Client: Which surface does this antibody Fv cover on the pentacotripeptide-repeat region of a PRORP domain-containing protein from Mesangiospermae?
Target: MIRSGCHPNEETFNVLISAFCKNEDFDGAVQVLREMVRRSVPFDSRTVHQVCNGLEHQGKYQLAKELLKELEAKKFLQEPLGN
Starting Fv: VH: QVQLVQSGAEVKKPGSSVKVSCKASGGIFSIFVIGWVRQAPGQGLEWVGSVDLLFDTTNYARKFQGRVTITADKSSNIAYMELTSLRFEDTAVYYCARIDFYVASSNPNYYTEVMDVWGQGTTVTVSS VL: QSALTQPPSASGSPGQSVTISCTGTYNNVGRYGGVSWYQQHAGKVPKLMIFEDSKRSSGVPDRFSGSKSGNTASLTVSGLQAEDEADYYCSSYDDSLDTFVFGGGTKLTVL

Modelled complex:
Amino acid sequence: MIRSGCHPNEETFNVLISAFCKNEDFDGAVQVLREMVRRSVPFDSRTVHQVCNGLEHQGKYQLAKELLKELEAKKFLQEPLGN
Amino acid sequence: QVQLVQSGAEVKKPGSSVKVSCKASGGIFSIFVIGWVRQAPGQGLEWVGSVDLLFDTTNYARKFQGRVTITADKSSNIAYMELTSLRFEDTAVYYCARIDFYVASSNPNYYTEVMDVWGQGTTVTVSS
Amino acid sequence: QSALTQPPSASGSPGQSVTISCTGTYNNVGRYGGVSWYQQHAGKVPKLMIFEDSKRSSGVPDRFSGSKSGNTASLTVSGLQAEDEADYYCSSYDDSLDTFVFGGGTKLTVL
Repeated sequence: MIRSGCHPNEETFNVLISAFCKNEDFDGAVQVLREMVRRSVPFDSRTVHQVCNGLEHQGKYQLAKELLKELEAKKFLQEPLGN
Repeated sequence: QVQLVQSGAEVKKPGSSVKVSCKASGGIFSIFVIGWVRQAPGQGLEWVGSVDLLFDTTNYARKFQGRVTITADKSSNIAYMELTSLRFEDTAVYYCARIDFYVASSNPNYYTEVMDVWGQGTTVTVSS
Repeated sequence: QSALTQPPSASGSPGQSVTISCTGTYNNVGRYGGVSWYQQHAGKVPKLMIFEDSKRSSGVPDRFSGSKSGNTASLTVSGLQAEDEADYYCSSYDDSLDTFVFGGGTKLTVL
């Protein structure tokens, strides 16, 4: 839980996404992931897999494809450069 | 439902190579992680490696580093495993499987990784 | 040699319970994320039975149960039936090797 966070970090966002995914609220998970992308916060590849797999399972194929296009356009699907 | 169908049996000579295919149907192939597991006759399961199609990354077991290449063609929904410099001990059934990820219930910084969809297997026999 | 240690065989009579152990390390069996169990009938592909130590995969009867204490996981098959005769493999991700590891397998015989 973020109590007084002035600058939430990757771990804080991952916990939030995981909570949404655990509750099967993949629309909410997508919104958190989009916020991470907007802020250029790095994330574990498995977090993206979990969200996308959840959307696929719920038949939300359009949203999953939309998210993937957004991730690719912002270069989140490329290997990170050093530092 | 996701299904994985593999290429047919191969008979190869020592020193040659083999490329096994794994065609997926159902799901969104571009987000798959495809793992490869082999089983020599009368032996247990052995991890070979994987490809993450979303991030275009691979993970190879140390034993196979330098001899295995795992790739995919996203337009045809086919993953491949190529094993080179074949030896008699490479005789095995080679399985592909889809790897799924779940957040671990006990610690949200960890993931449970499982193989719940398997191909039918491809027998590779290395014989002189 | 397998990274995870299982007994090579186990047996029981119909209706009894059999427990199969899987011993590893803190980096695999003892890690968060847990242990998976696969069933393989002769000539068939492996089938996921248990994941995250104790969660049953879809369609798996509740007579299959999993547990873990420290670095040892256990698969218990209760109400043993003839179709339970198979090889059983435990598996875990290994944080040190950054890869999946398997047990050597246990051949379960129904007497």

Consultant: A largely helical face, where VH CDR-H1 meets target Glu56, CDR-H2 lies over Val48 and His49, and CDR-H3 reaches Arg46. Numbering is sequential along each chain, and binder residues are marked VH or VL. All structures and outcomes here are model predictions, so experiments might disagree.

Client: What does the first round, VH S30Y, V33H, F55S and F101E, do?

Consultant: It ranks far lower, with no reliable pose. In the baseline, the best design so far, VH Ser30 grazes target Leu68, VH Val33 and Phe101 flank His49, and VH Phe55 covers Ser45, Val48 and Leu77. Making three hydrophobic contacts polar may be costly.

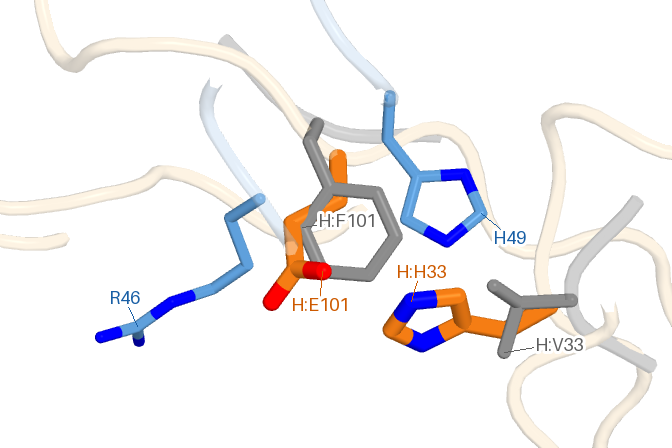
VH F101E and V33H overlaid on the baseline pose near Arg46 and His49, with old side chains gray, new ones orange and target residues blue. Throughout, dashed lines are the polar contacts of just the one model drawn; the text counts only contacts that most of the models share.

Client: And VH I28D, I31V, F32W and F55H?

Consultant: The predicted effect is strongly negative, and the pose is uncertain. VH Ile28, Ile31 and, faintly, Phe32 all touch target Glu56 in the baseline. An aspartate there could repel it, though no change is isolated.

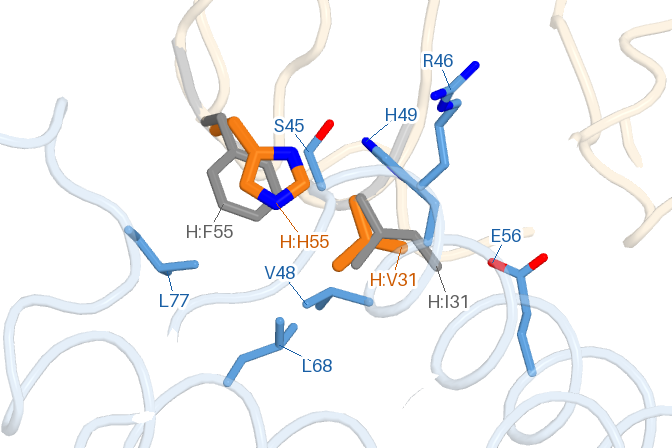
VH F55H and I31V overlaid on the baseline pose near target Val48, His49 and Glu56.

Client: How about VH D52S, T57W, N109L and E113W?

Consultant: Far inferior by the score, without a dependable placement. VH Thr57 and Asn109 make little or no baseline contact, but VH Asp52 hydrogen-bonds to target His49 and VH Glu113 forms a salt bridge with Arg46. Losing those acids may explain it.

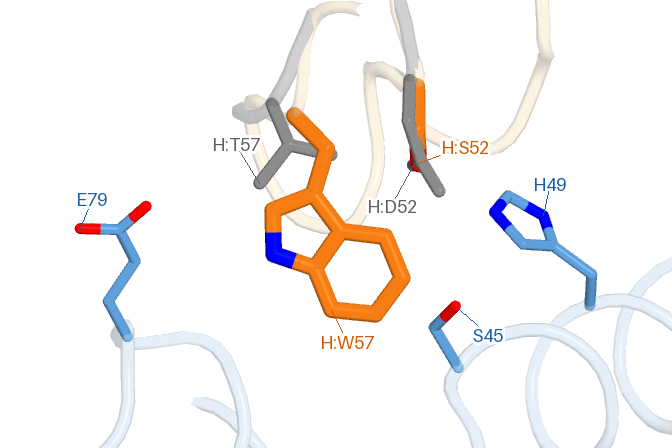
VH T57W and D52S overlaid on the baseline pose near target Ser45, His49 and Glu79.

Client: What about VH F55L alone?

Consultant: It is a much poorer predicted binder, with no settled pose. Leucine keeps this CDR-H2 position hydrophobic, so target Val48 and Leu77 seem to need the broad, flat ring.

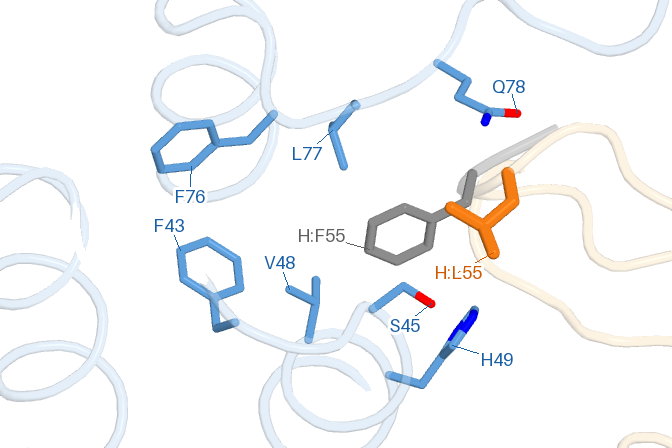
VH F55L beside target Ser45, Val48 and Leu77.

Client: And VH D52E?

Consultant: It ranks far worse and cannot be placed reliably. The charge stays, but an extra methylene probably spoils the hydrogen-bond geometry with target His49.

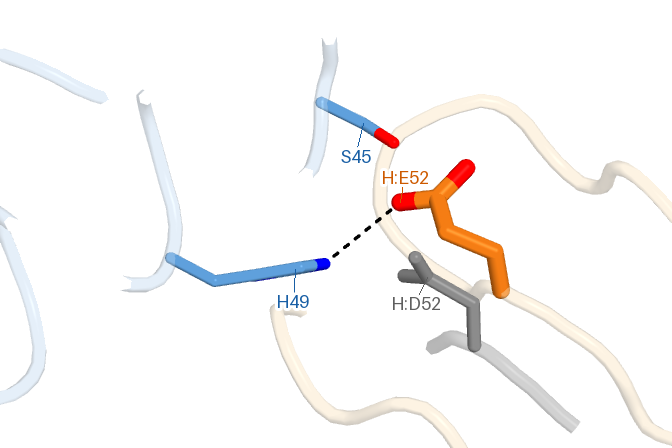
VH D52E beside target Ser45 and His49.

Client: How does VH I28A fare?

Consultant: It ranks much lower, its pose unresolved. The isoleucine's hydrogen bond to target Glu56 uses backbone, which alanine retains, so the likelier loss is side-chain packing against Glu56 and Tyr61.

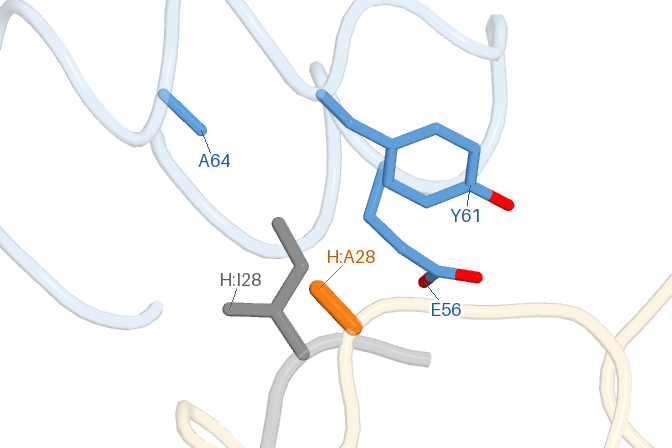
VH I28A beside target Glu56, Tyr61 and Ala64.

Client: What follows from VH L54Q, F55Y, P108L and N109V?

Consultant: A large negative predicted effect and no trustworthy pose. VH Pro108 and Asn109 are peripheral in the baseline, whereas VH Leu54 nestles among target Val48, His49, Leu68 and Leu77. An amide and a neighboring hydroxyl may suit that greasy patch poorly.

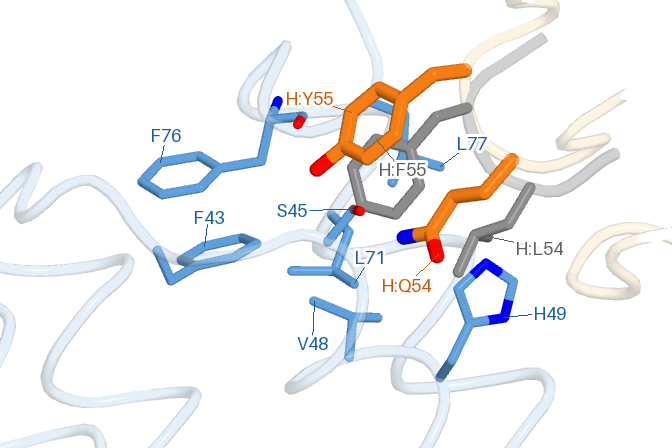
VH F55Y and L54Q overlaid on the baseline pose near target Val48, His49 and Leu77.

Client: And VH L54T, F55Y, F101V and N109S?

Consultant: This ranks far worse, with its position in doubt. Polarity again enters the CDR-H2 patch, and the ring against target Arg46 and His49 disappears; their effects cannot be separated.

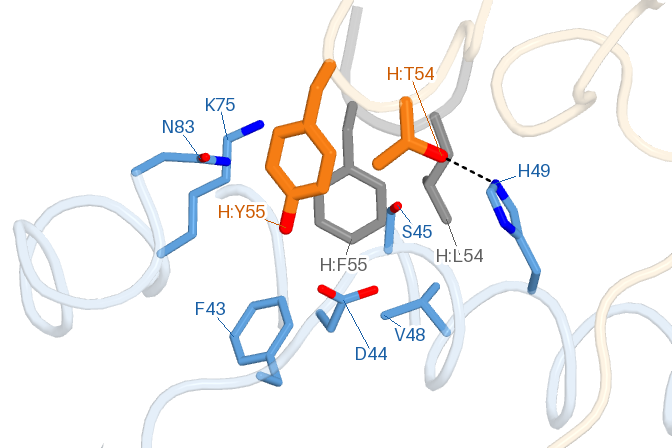
VH F55Y and L54T beside target Ser45, Val48 and His49.

Client: What about VH F55H by itself?

Consultant: It is greatly inferior by the score, and no clear pose emerges. Histidine is aromatic but smaller and more polar, suggesting that target Val48 and Leu77 favor both size and hydrophobicity.

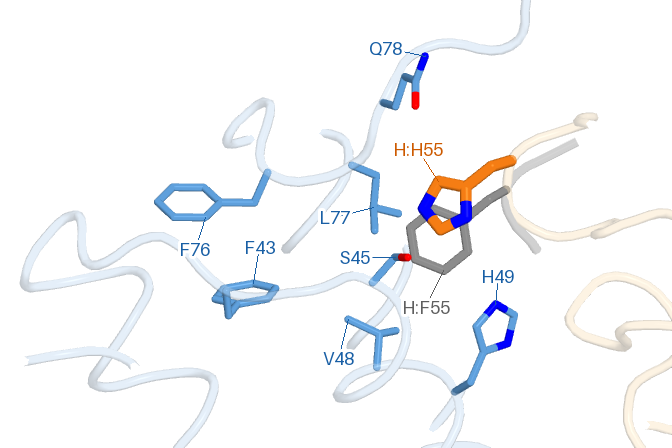
VH F55H beside target Ser45, Val48 and Leu77.

Client: Next, VH I28G, F55Y, R98V and F101G?

Consultant: A far poorer predicted binder, lacking a credible pose. It removes side chains that meet target Tyr61 and His49, plus the VH Arg98 salt bridge to Glu56. Since VH I28A already costs so much, glycine there might suffice.

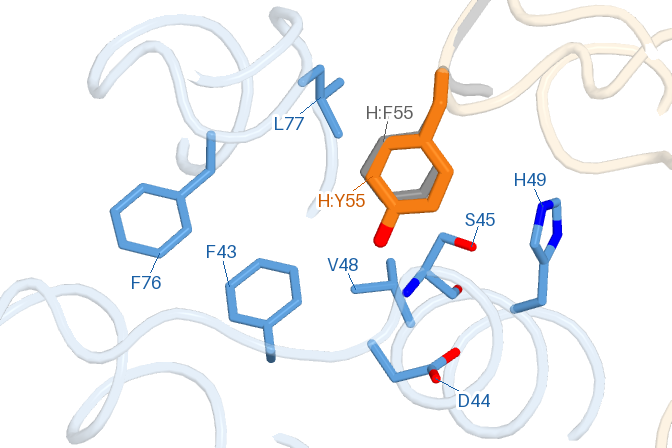
VH F55Y overlaid on the baseline pose near target Ser45, Val48 and Leu77.

Client: How does VH Y111W compare?

Consultant: It ranks about level, so the baseline stays. In CDR-H3, tryptophan still lies against target Asp44, Arg46 and Thr47 but lacks tyrosine's hydrogen bond to Thr47. Ring packing apparently matters more than that bond.

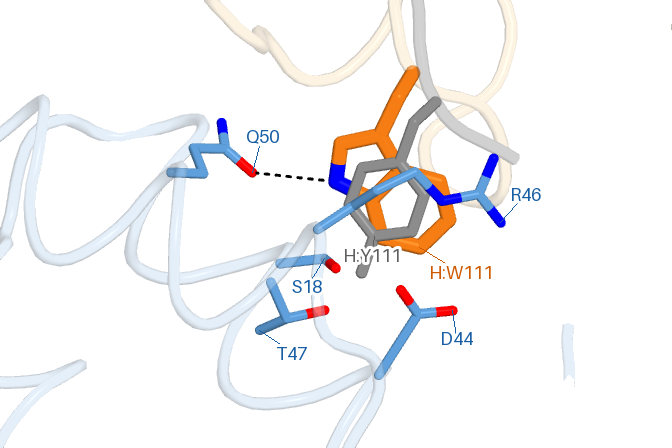
VH Y111W beside target Asp44, Arg46 and Thr47.

Client: And VH D52Y?

Consultant: The predicted effect is heavily negative, leaving the pose undetermined. As with glutamate, a longer side chain probably cannot reproduce aspartate's close fit to target His49.

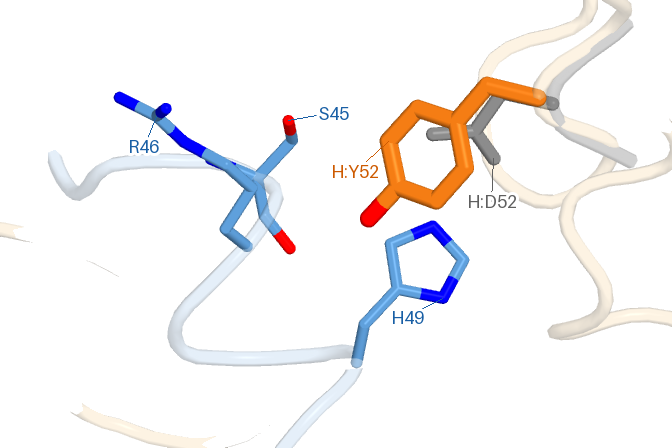
VH D52Y overlaid on the baseline pose near target Ser45, Arg46 and His49.

Client: What does VH R98G do?

Consultant: It ranks far lower, without a reliable placement. The salt bridge to target Glu56 is no longer possible, and glycine may also loosen the base of CDR-H3.

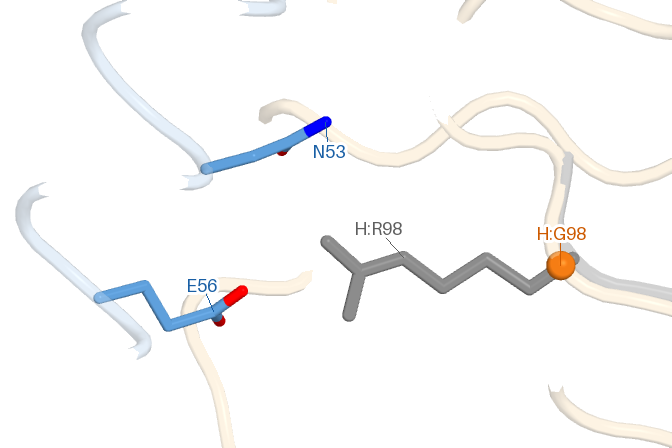
VH R98G beside target Asn53 and Glu56.

Client: And VH D100L?

Consultant: It ranks higher and becomes the baseline. Aspartate only brushes target Asn53, whereas leucine rests against it. The gain plausibly comes from added packing and not having to strip water from a charge.

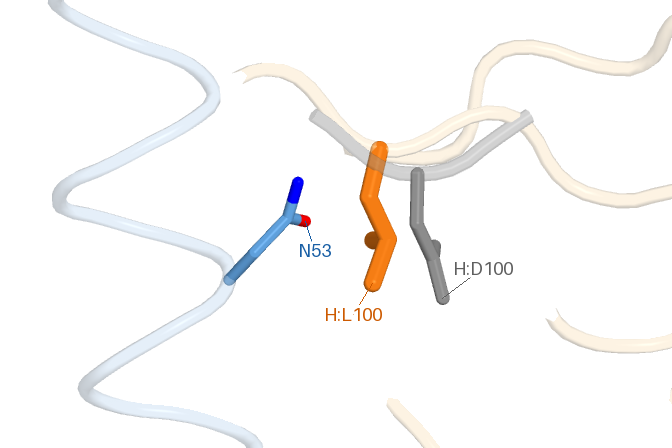
VH D100L beside target Asn53.

Client: What about VH A104S?

Consultant: The predicted effect is neutral, and it is not kept. Neither side chain at this CDR-H3 position makes lasting contact with the target.

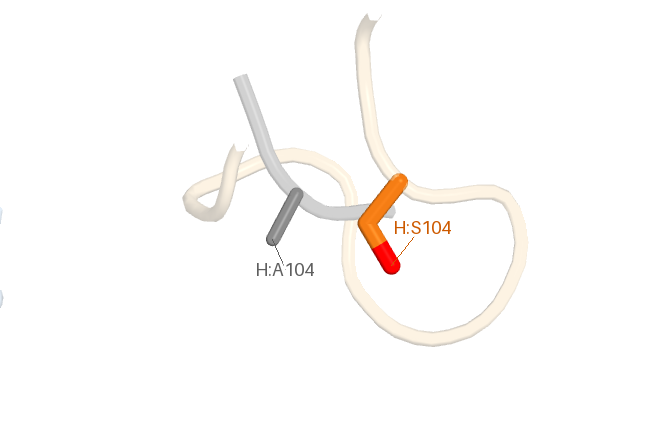
VH A104S, with no target residue near enough to draw.

Client: How do VH F55L, L100Y, F101V and Y111G fare?

Consultant: They rank far worse. VH Leu55 retains only target Ser45, losing Val48, His49 and Leu77. VH Gly111 gives up hydrogen bonds to Asn14 and Thr47 and merely skims Arg46 and Gln50. VH Val101 keeps His49 but loses Arg46, and contacts from VH Ile31, Val33 and Asp52 also thin. New hydrogen bonds from VH Tyr100 and the VH Val101 backbone to Asn53 apparently cannot compensate.

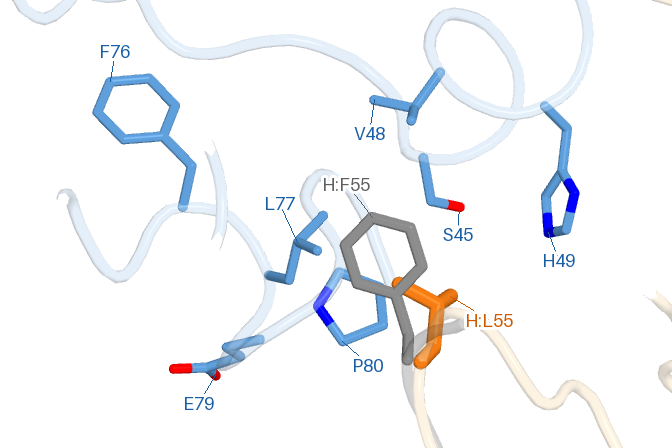
VH F55L beside target Ser45, Val48, His49 and Leu77.

Client: And VH I31S, V33A, F101G and Y102E?

Consultant: This is a better predicted binder, and all four changes join the baseline. The pose shifts. VH Ser31 hydrogen-bonds to target Glu56, replacing isoleucine's backbone bond to His49, while VH Ala33 nearly leaves His49. VH Gly101 trades ring packing for backbone hydrogen bonds to His49 and Gln50, and VH Glu102 presses against Gln50, which tyrosine only grazes.

Elsewhere, VH Ile28 loses its backbone bond to Glu56 but gains Lys65 and Leu68. VH Asp52 adds a hydrogen bond to Ser45, though it and VH Leu54 lose packing against His49. Smaller side chains may let the backbone approach closer, but no change earns individual credit, and VH F101G also appears in an earlier round that ranks far lower.

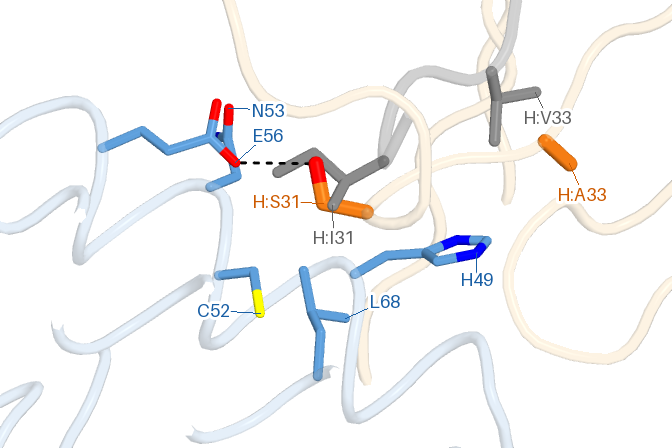
VH I31S and V33A beside target His49, Cys52, Glu56 and Leu68.

Client: What about VH E102L, V103S and Y111D with VL D95Y?

Consultant: The design is far inferior by the score, with no dependable pose. In the baseline, VH Glu102 meets target Gln50, VH Val103 touches Asn14 and Ser18, and VL Asp95 brushes Asn83. VH Tyr111 hydrogen-bonds to Glu10 and Asn14 and covers Asp44 and Arg46, so aspartate there could lose packing and face two acids.

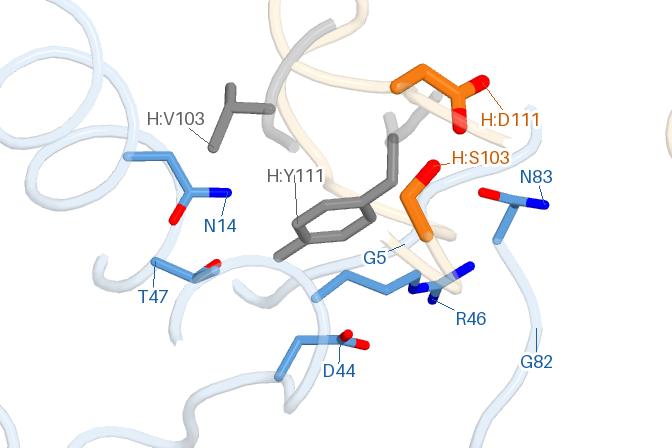
VH Y111D and V103S overlaid on the baseline pose near target Asn14, Asp44 and Arg46.

Client: Which design comes out best overall?

Consultant: The one carrying VH I31S, V33A, D100L, F101G and Y102E. It ranks far higher than the start, with a confidently predicted interface.
Final Fv: VH: QVQLVQSGAEVKKPGSSVKVSCKASGGIFSSFAIGWVRQAPGQGLEWVGSVDLLFDTTNYARKFQGRVTITADKSSNIAYMELTSLRFEDTAVYYCARILGEVASSNPNYYTEVMDVWGQGTTVTVSS VL: QSALTQPPSASGSPGQSVTISCTGTYNNVGRYGGVSWYQQHAGKVPKLMIFEDSKRSSGVPDRFSGSKSGNTASLTVSGLQAEDEADYYCSSYDDSLDTFVFGGGTKLTVL

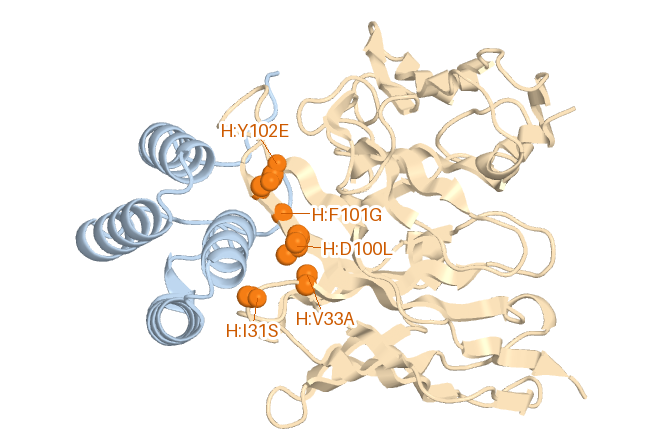
The final complex, with the target pale blue, the binder pale orange and side chains that differ from the start as orange spheres.

Client: So what does this target want?

Consultant: The predictions favor hydrophobic anchors around short polar contacts. VH Ile28 supplies bulk against target Tyr61 and Leu68. VH Phe55 provides a nonpolar ring, now against Phe43, Leu71 and Lys75, beside VH Leu54 on Val48. VH Asp52 offers a short acid to Ser45 and His49, and VH Leu100 covers Asn53. Supported only as a group, small VH residues at 31, 33 and 101, with VH Glu102, accompany hydrogen bonds to His49, Gln50 and Glu56.

Near target Arg46, the predictions favor a large aromatic at VH 111, while the VH Glu113 salt bridge persists but is never tested alone. They disfavor shrinking VH Ile28, lengthening VH Asp52, making VH Phe55 smaller or more polar, and reducing VH Arg98 to glycine, although its salt bridge is not among the final contacts.